Reshaping a nanobody against the sulfurtransferase TusD

The target was TusD, or a domain of it: MSALKYCLLVTGPAYGTQQASSAYQFAQAVVGAGHHLVSIFFYREGVLNANQLTAPASDEFDLVRAWQQLAAEQAVTLNVCVAAALRRGITDQHEAEQLNLAAANLQPGFTLSGLGALAEATLTCDRMVQF

The starting binder was this nanobody: EVQLVESGGGQVETGGSLRLSCQASGSPISLYTVAWFRQRPGKEREFVATIAQITGRKTYGSSVKGRFTISRDNAKSTVYLQMNSLKPEDTAVYYCYAFNPYSGSWGQGTQVTVSS

Backbone model:
Amino acid sequence: MSALKYCLLVTGPAYGTQQASSAYQFAQAVVGAGHHLVSIFFYREGVLNANQLTAPASDEFDLVRAWQQLAAEQAVTLNVCVAAALRRGITDQHEAEQLNLAAANLQPGFTLSGLGALAEATLTCDRMVQF
Amino acid sequence: EVQLVESGGGQVETGGSLRLSCQASGSPISLYTVAWFRQRPGKEREFVATIAQITGRKTYGSSVKGRFTISRDNAKSTVYLQMNSLKPEDTAVYYCYAFNPYSGSWGQGTQVTVSS
């Protein structure tokens, strides 16, 4: 069967709900089925998946680094809503300087993006799945 | 936990070459995706290159693509960054970073200085 292009929308935080962990399991299944996982857009509480300062226990699954590895392995674009991120204390160096914030904490491998990236994904992918 | 030691930095003229090494101990390098980052004076750390744990997929930052090559030698538990056609803009501290879904670890960095 033909490979499909998948994009994910993740609205839940890395810990405290099952939304992001379910999205990660789905992402692995999509890749394992031979489909193309093009991008993931992190919105609302989902922006917390990109917080470099997330430090789970040494025997816990580290979902933040799991996303980072997925992007490296599968060329998945990890887009983080800039407005939702800043509202929740997630920023890169550029935005931190513009806003005179004390530090930047966006995990490497994630990119701050506008909602235009989400809109483009909905128009160009074969499947958009929200978590 | 994995410990990373970078080496191979130093001073080199514009147009020259250097090879950086990132050697892992405490855990084999083969258990990690490995990336090189660099930090130019007064700037944030920027992505340079990565080699994925499982697929071996290599990715490069736009400013270094075509000039730098990342590679891995699992037998030596080492990842390399071959830097060719060096420019003064490449002057930075270069950091090795190894990560997987259970951990992430940075090296201490190695200085590269490219003189004009």

The site centred on a TusD helix running from Arg65 to Gln74, with Asp59, Glu60, Phe61 and Asp62 in the loop before it and Ala75 just after. Gln93, Gln107 and Pro108 lay nearby. Residues are numbered sequentially along each chain, without an antibody scheme. All structures, and all verdicts on binding, came from computation rather than measurement. Each variant was built on and compared with the best design so far, called the reference.

In the variant with isoleucine 54 to threonine and tyrosine 102 to tryptophan, the predicted interaction was strengthened. In CDR2, Thr54 kept a backbone hydrogen bond to the target's Glu73 and replaced nonpolar packing there with another hydrogen bond. In CDR3, the larger Trp102 covered the target's Glu60 as well as Phe61. Elsewhere, binder Arg57 gained a bond to the target's Ala71 backbone, while binder Pro101 lost contact with Gln69. Either change could have helped, and both were kept.

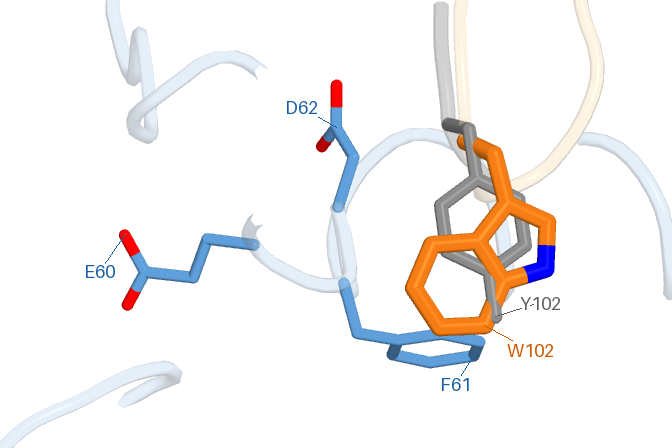
Tyrosine 102 to tryptophan near the target's Glu60, Phe61 and Asp62, with the old side chain gray, the new one orange and target residues blue. In every panel, a dashed line is a polar contact in that particular model; a bond that most other predictions lack is treated as absent in the text.

Here glycine 56 to alanine with tryptophan 102 to glutamate lowered predicted binding sharply, leaving no reliable model of the complex. Gly56 had only grazed the target's Glu73. Swapping Trp102 for an acid beside the target's Glu60 may have been the greater problem.

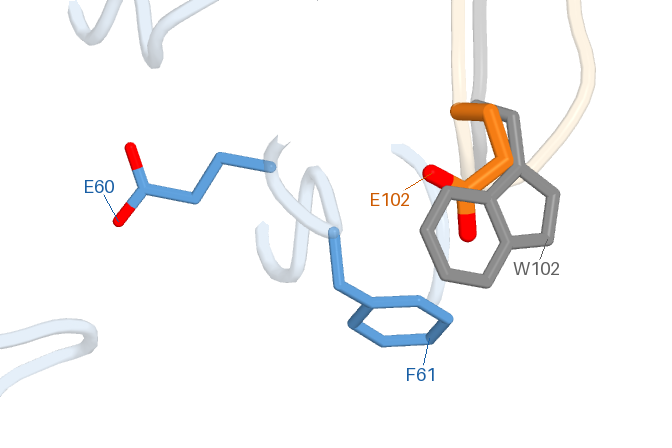
Tryptophan 102 to glutamate, overlaid on the earlier pose, near the target's Glu60 and Phe61.

For the phenylalanine 99 to glutamate variant, predicted affinity fell far below the reference, again without a dependable pose. This CDR3 ring had lain against Arg65, Gln68 and Gln69 of the target helix, and a flexible acid probably could not replace its flat surface.

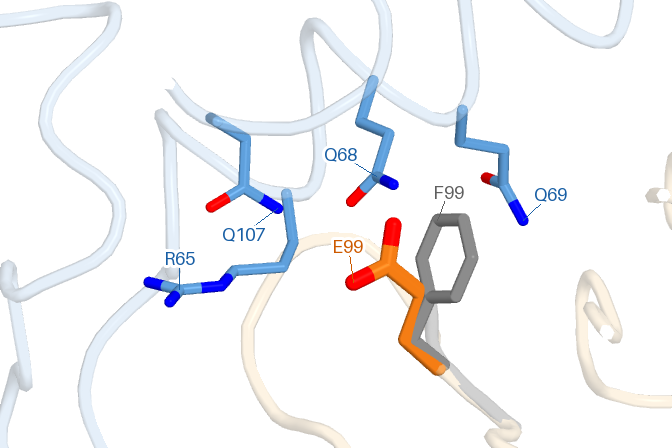
Phenylalanine 99 to glutamate, overlaid on the earlier pose, near the target's Arg65, Gln68, Gln69 and Gln107.

Computationally, the binder carrying phenylalanine 99 to tyrosine bound more favorably and became the reference. The ring touched the same three target residues. Its hydroxyl may have suited these polar neighbours, although no new contact accounted for the gain.

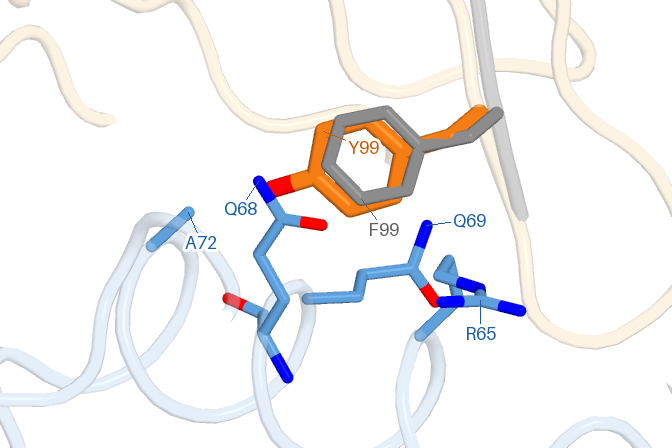
Phenylalanine 99 to tyrosine near the target's Arg65, Gln68, Gln69 and Ala72.

With glycine 104 to glutamine, the modelled interaction was strengthened. The CDR3 glycine had made no lasting contact, whereas glutamine rested against the target's Arg65, plausibly adding useful surface. This change was carried forward too.

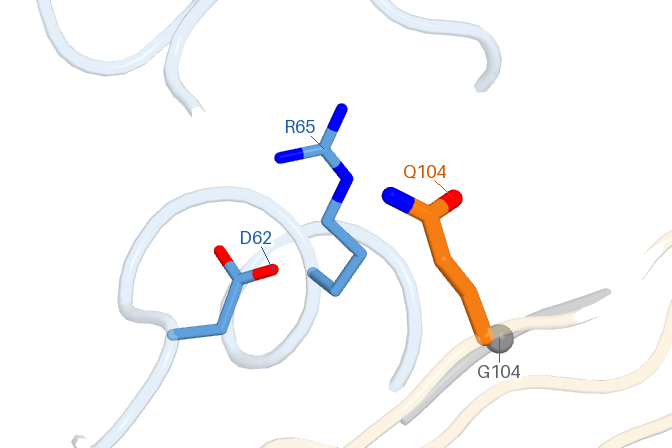
Glycine 104 to glutamine near the target's Asp62 and Arg65.

Changing tyrosine 99 to asparagine greatly lowered predicted binding. The shorter side chain still reached the target's Arg65 but lost Gln68 and Gln69, and binder Thr55 and Arg57 each lost a bond to the target backbone. The position appeared to need a ring.

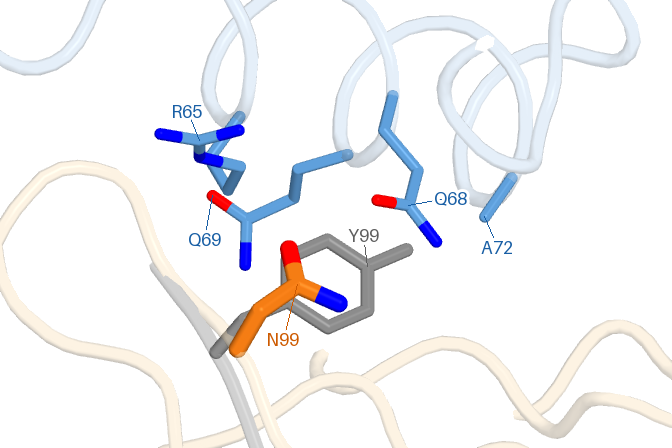
Tyrosine 99 to asparagine near the target's Arg65, Gln68, Gln69 and Ala72.

For tyrosine 97 to valine, predicted affinity fell steeply. This CDR3 tyrosine had hydrogen bonded to the target's Gln107 in the starting design, but in the reference it merely brushed Arg65, Gln68 and Gln107. Valine made no steady contact. So small a loss hardly explained the drop, and the ring may also have supported its own loop.

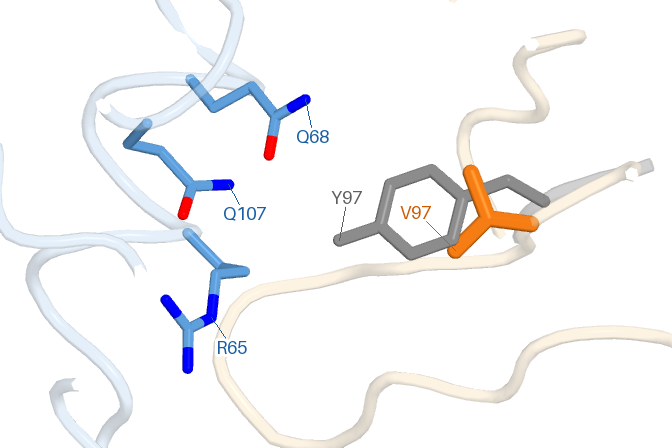
Tyrosine 97 to valine near the target's Arg65, Gln68 and Gln107.

The binder carrying tyrosine 97 to arginine and proline 101 to aspartate was computed to bind far less favorably, with no trustworthy placement. Pro101 had sat against the target's Phe61 and Ala66 and shared a backbone hydrogen bond with Asp62. An acid seemed ill suited there, but the loss of Tyr97 could also have been responsible.

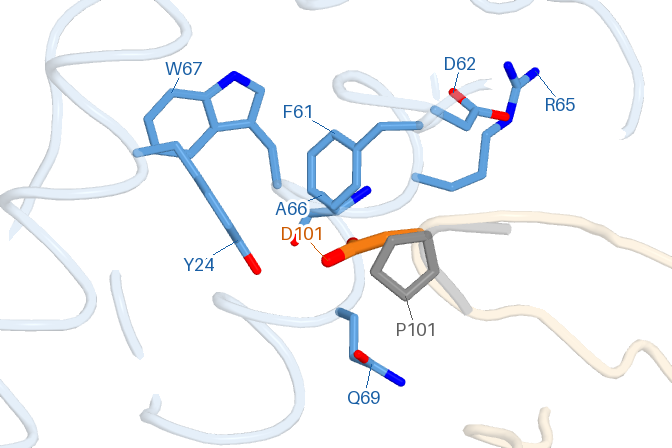
Proline 101 to aspartate, overlaid on the earlier pose, near target residues including Phe61, Asp62 and Ala66.

In the glycine 56 to tryptophan variant, the predicted interaction was preserved, and the reference stayed. Like glycine, tryptophan scarcely met the target's Glu73. This tolerance of bulk suggested that Glu102, rather than Ala56, had spoiled the earlier pair.

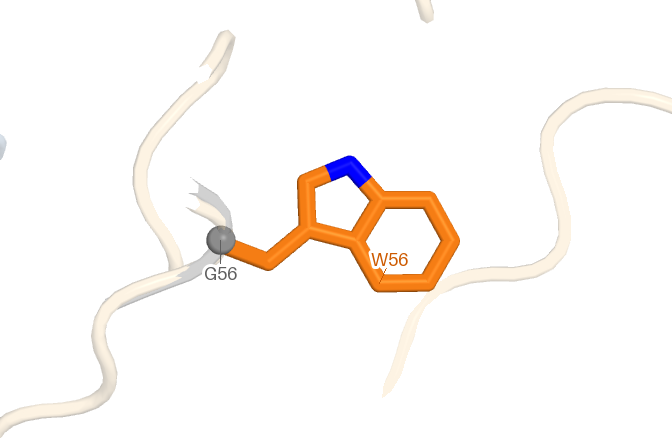
Glycine 56 to tryptophan, with no target residue close enough to draw.

Here threonine 33 to serine with asparagine 100 to aspartate lowered predicted binding. Ser33 in CDR1 kept the hydrogen bond to the target's Gln69, and position 100 remained at the fringe of Arg65 and Gln69. However, binder Gln53 lost its bond to Gln69, and Tyr99 its packing on Arg65. Either change may have unsettled these neighbours.

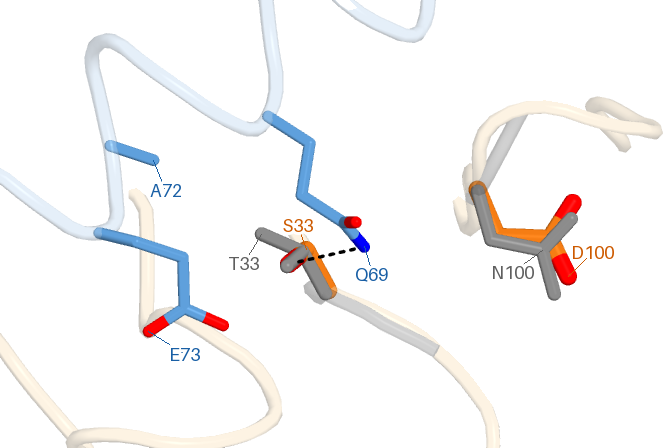
Threonine 33 to serine and asparagine 100 to aspartate, with the target's Gln69, Ala72 and Glu73.

For tyrosine 97 to asparagine, modelled affinity fell a long way. Like valine, asparagine lost the light contacts with the target's Arg65, Gln68 and Gln107. Polarity apparently could not stand in for size and shape.

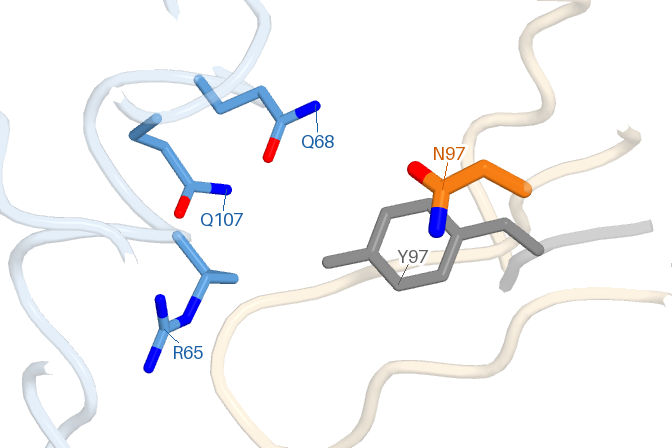
Tyrosine 97 to asparagine near the target's Arg65, Gln68 and Gln107.

Computationally, the binder carrying proline 101 to threonine and glutamine 104 to glutamate bound much less favorably. Thr101 retained proline's contacts, and Glu104 added a salt bridge to the target's Arg65, so the contacts did not explain the result. Lost proline rigidity, or a new charge near the target's Asp62, might have.

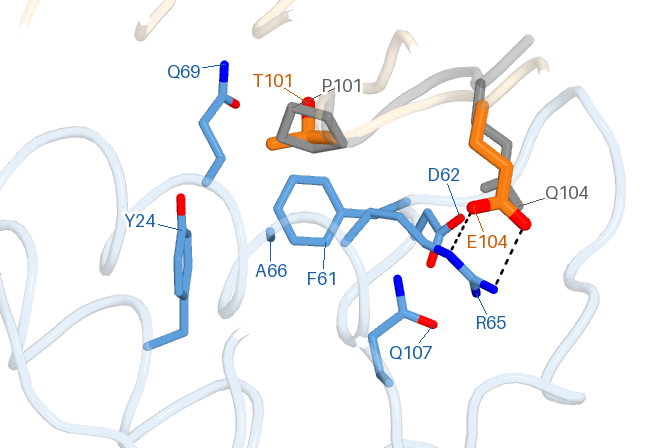
Proline 101 to threonine and glutamine 104 to glutamate near target residues including Phe61, Asp62, Arg65 and Ala66.

In the threonine 33 to leucine variant, the predicted interaction was severely weakened, and no convincing complex emerged. Leucine had no hydroxyl to bond with the target's Gln69 and may have been too bulky so close to the helix.

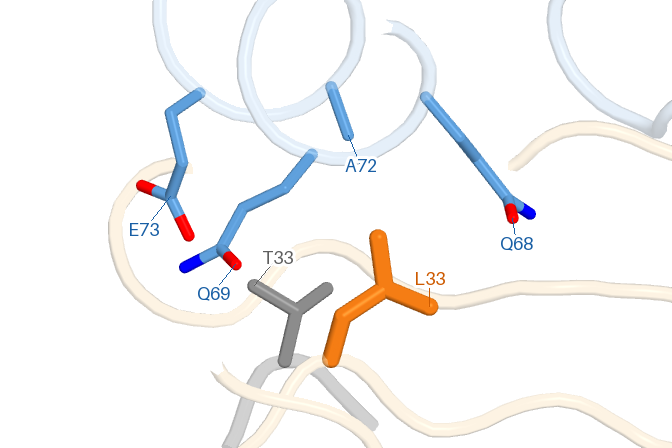
Threonine 33 to leucine near the target's Gln68, Gln69, Ala72 and Glu73.

Combining threonine 54 to lysine with glutamine 104 to aspartate lowered predicted binding. Lys54 kept the backbone bond to the target's Glu73, but its side chain only packed there, without threonine's hydrogen bond. Asp104 traded packing on the target's Arg65 for a salt bridge. Opposite charges were not enough, though neither change could be blamed alone.

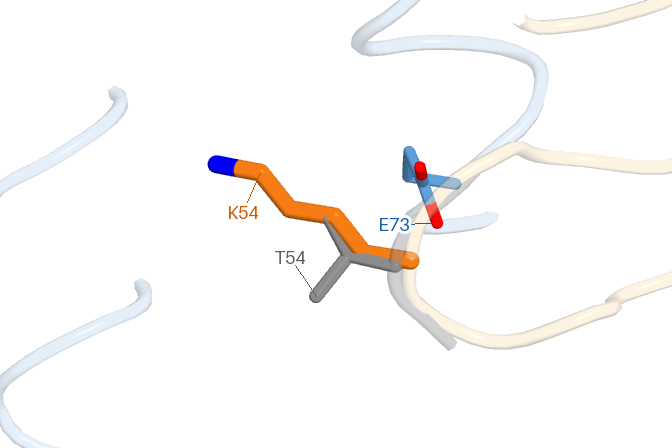
Threonine 54 to lysine beside the target's Glu73.

For alanine 52 to threonine, predicted affinity stayed level, so the reference was retained. This CDR2 residue still packed against the target's Ala72 and Glu73 and gained a hydrogen bond to Glu73. Binder Thr55 and Arg57 each lost a bond to the target backbone, perhaps cancelling the benefit.

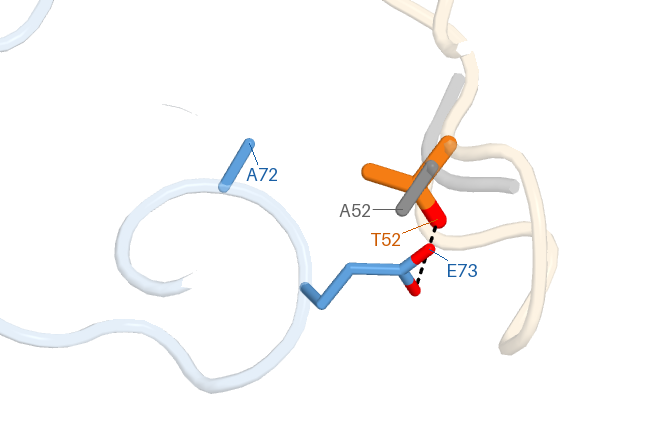
Alanine 52 to threonine beside the target's Ala72 and Glu73.

The binder carrying threonine 55 to valine and arginine 57 to phenylalanine was computed to bind far less favorably and could not be placed reliably. Thr55 had bonded to both the side chain and backbone of the target's Glu73. Arg57 had bonded to the backbone of Ala71 and Ala72 and leaned on Ala75. Both new side chains lacked hydrogen-bond donors, probably leaving the end of the helix unsatisfied.

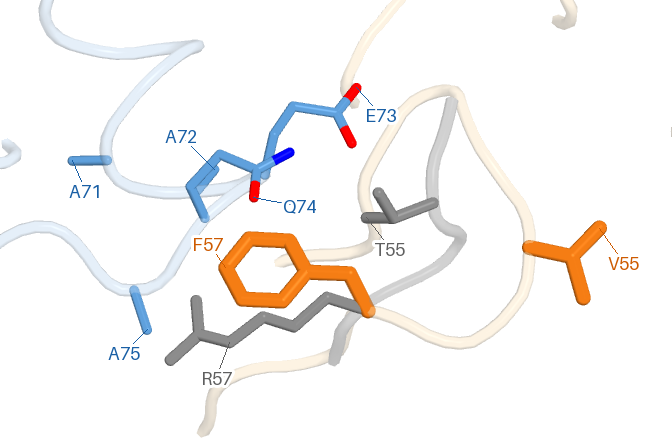
Threonine 55 to valine and arginine 57 to phenylalanine, overlaid on the earlier pose, near the target's Ala71 through Ala75.

In the alanine 52 to valine variant, the modelled interaction was greatly weakened. Packing on the target's Ala72 and Glu73 remained, but binder Gln53, Thr54 and Thr55 all lost their backbone bonds to Glu73. Threonine, similar in size, had been tolerated, so the likely trouble was a methyl group where a hydroxyl could bond to the acid.

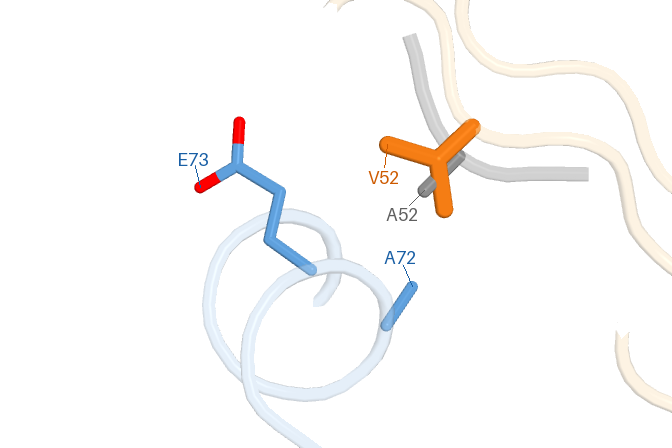
Alanine 52 to valine beside the target's Ala72 and Glu73.

Here tyrosine 97 to phenylalanine lowered predicted binding, though less than valine or asparagine had. The ring still skimmed the target's Gln68 but no longer Arg65 or Gln107, suggesting that both ring and hydroxyl mattered.

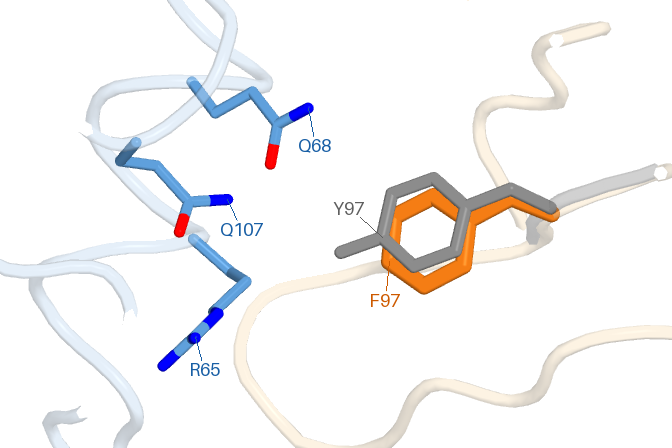
Tyrosine 97 to phenylalanine near the target's Arg65, Gln68 and Gln107.

The best design therefore combined isoleucine 54 to threonine, phenylalanine 99 to tyrosine, tyrosine 102 to tryptophan and glycine 104 to glutamine. It had a confidently modelled interface and was predicted to bind far better than the starting nanobody.

Its sequence was: EVQLVESGGGQVETGGSLRLSCQASGSPISLYTVAWFRQRPGKEREFVATIAQTTGRKTYGSSVKGRFTISRDNAKSTVYLQMNSLKPEDTAVYYCYAYNPWSQSWGQGTQVTVSS

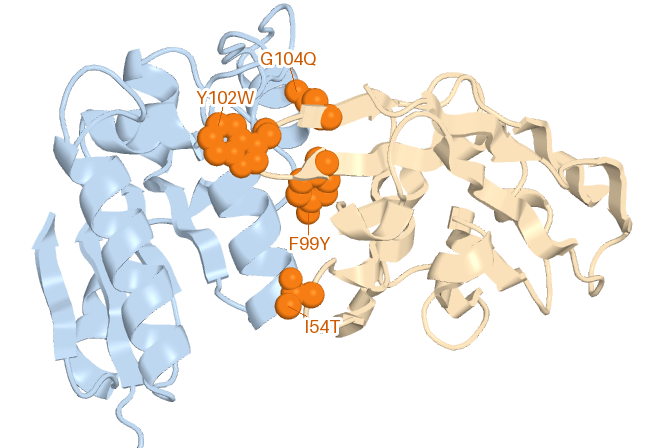
The final complex, with the target pale blue, the binder pale orange and the changed side chains as orange spheres.

For TusD, the predictions favored hydrogen-bond donors at the end of the helix and aromatic surface near its start. In CDR2, that meant binder Gln53, Thr54 and Thr55 gathered around the target's Glu73, Arg57 reaching the target backbone, and alanine or threonine at 52. Position 56 had room to spare. Binder Thr33 supplied a small hydroxyl side chain for the target's Gln69. In CDR3, the models preferred tyrosine at 97 and 99, neutral glutamine at 104 against the target's Arg65, and Pro101 and Trp102 over its Phe61, although those last two were never changed alone.

The predictions argued against giving up either tyrosine ring, or putting leucine at 33, valine at 52 or nonpolar residues at both 55 and 57. Every variant that added an acid to CDR3 also fared worse, even with a salt bridge to the target's Arg65, though most of them carried a second change.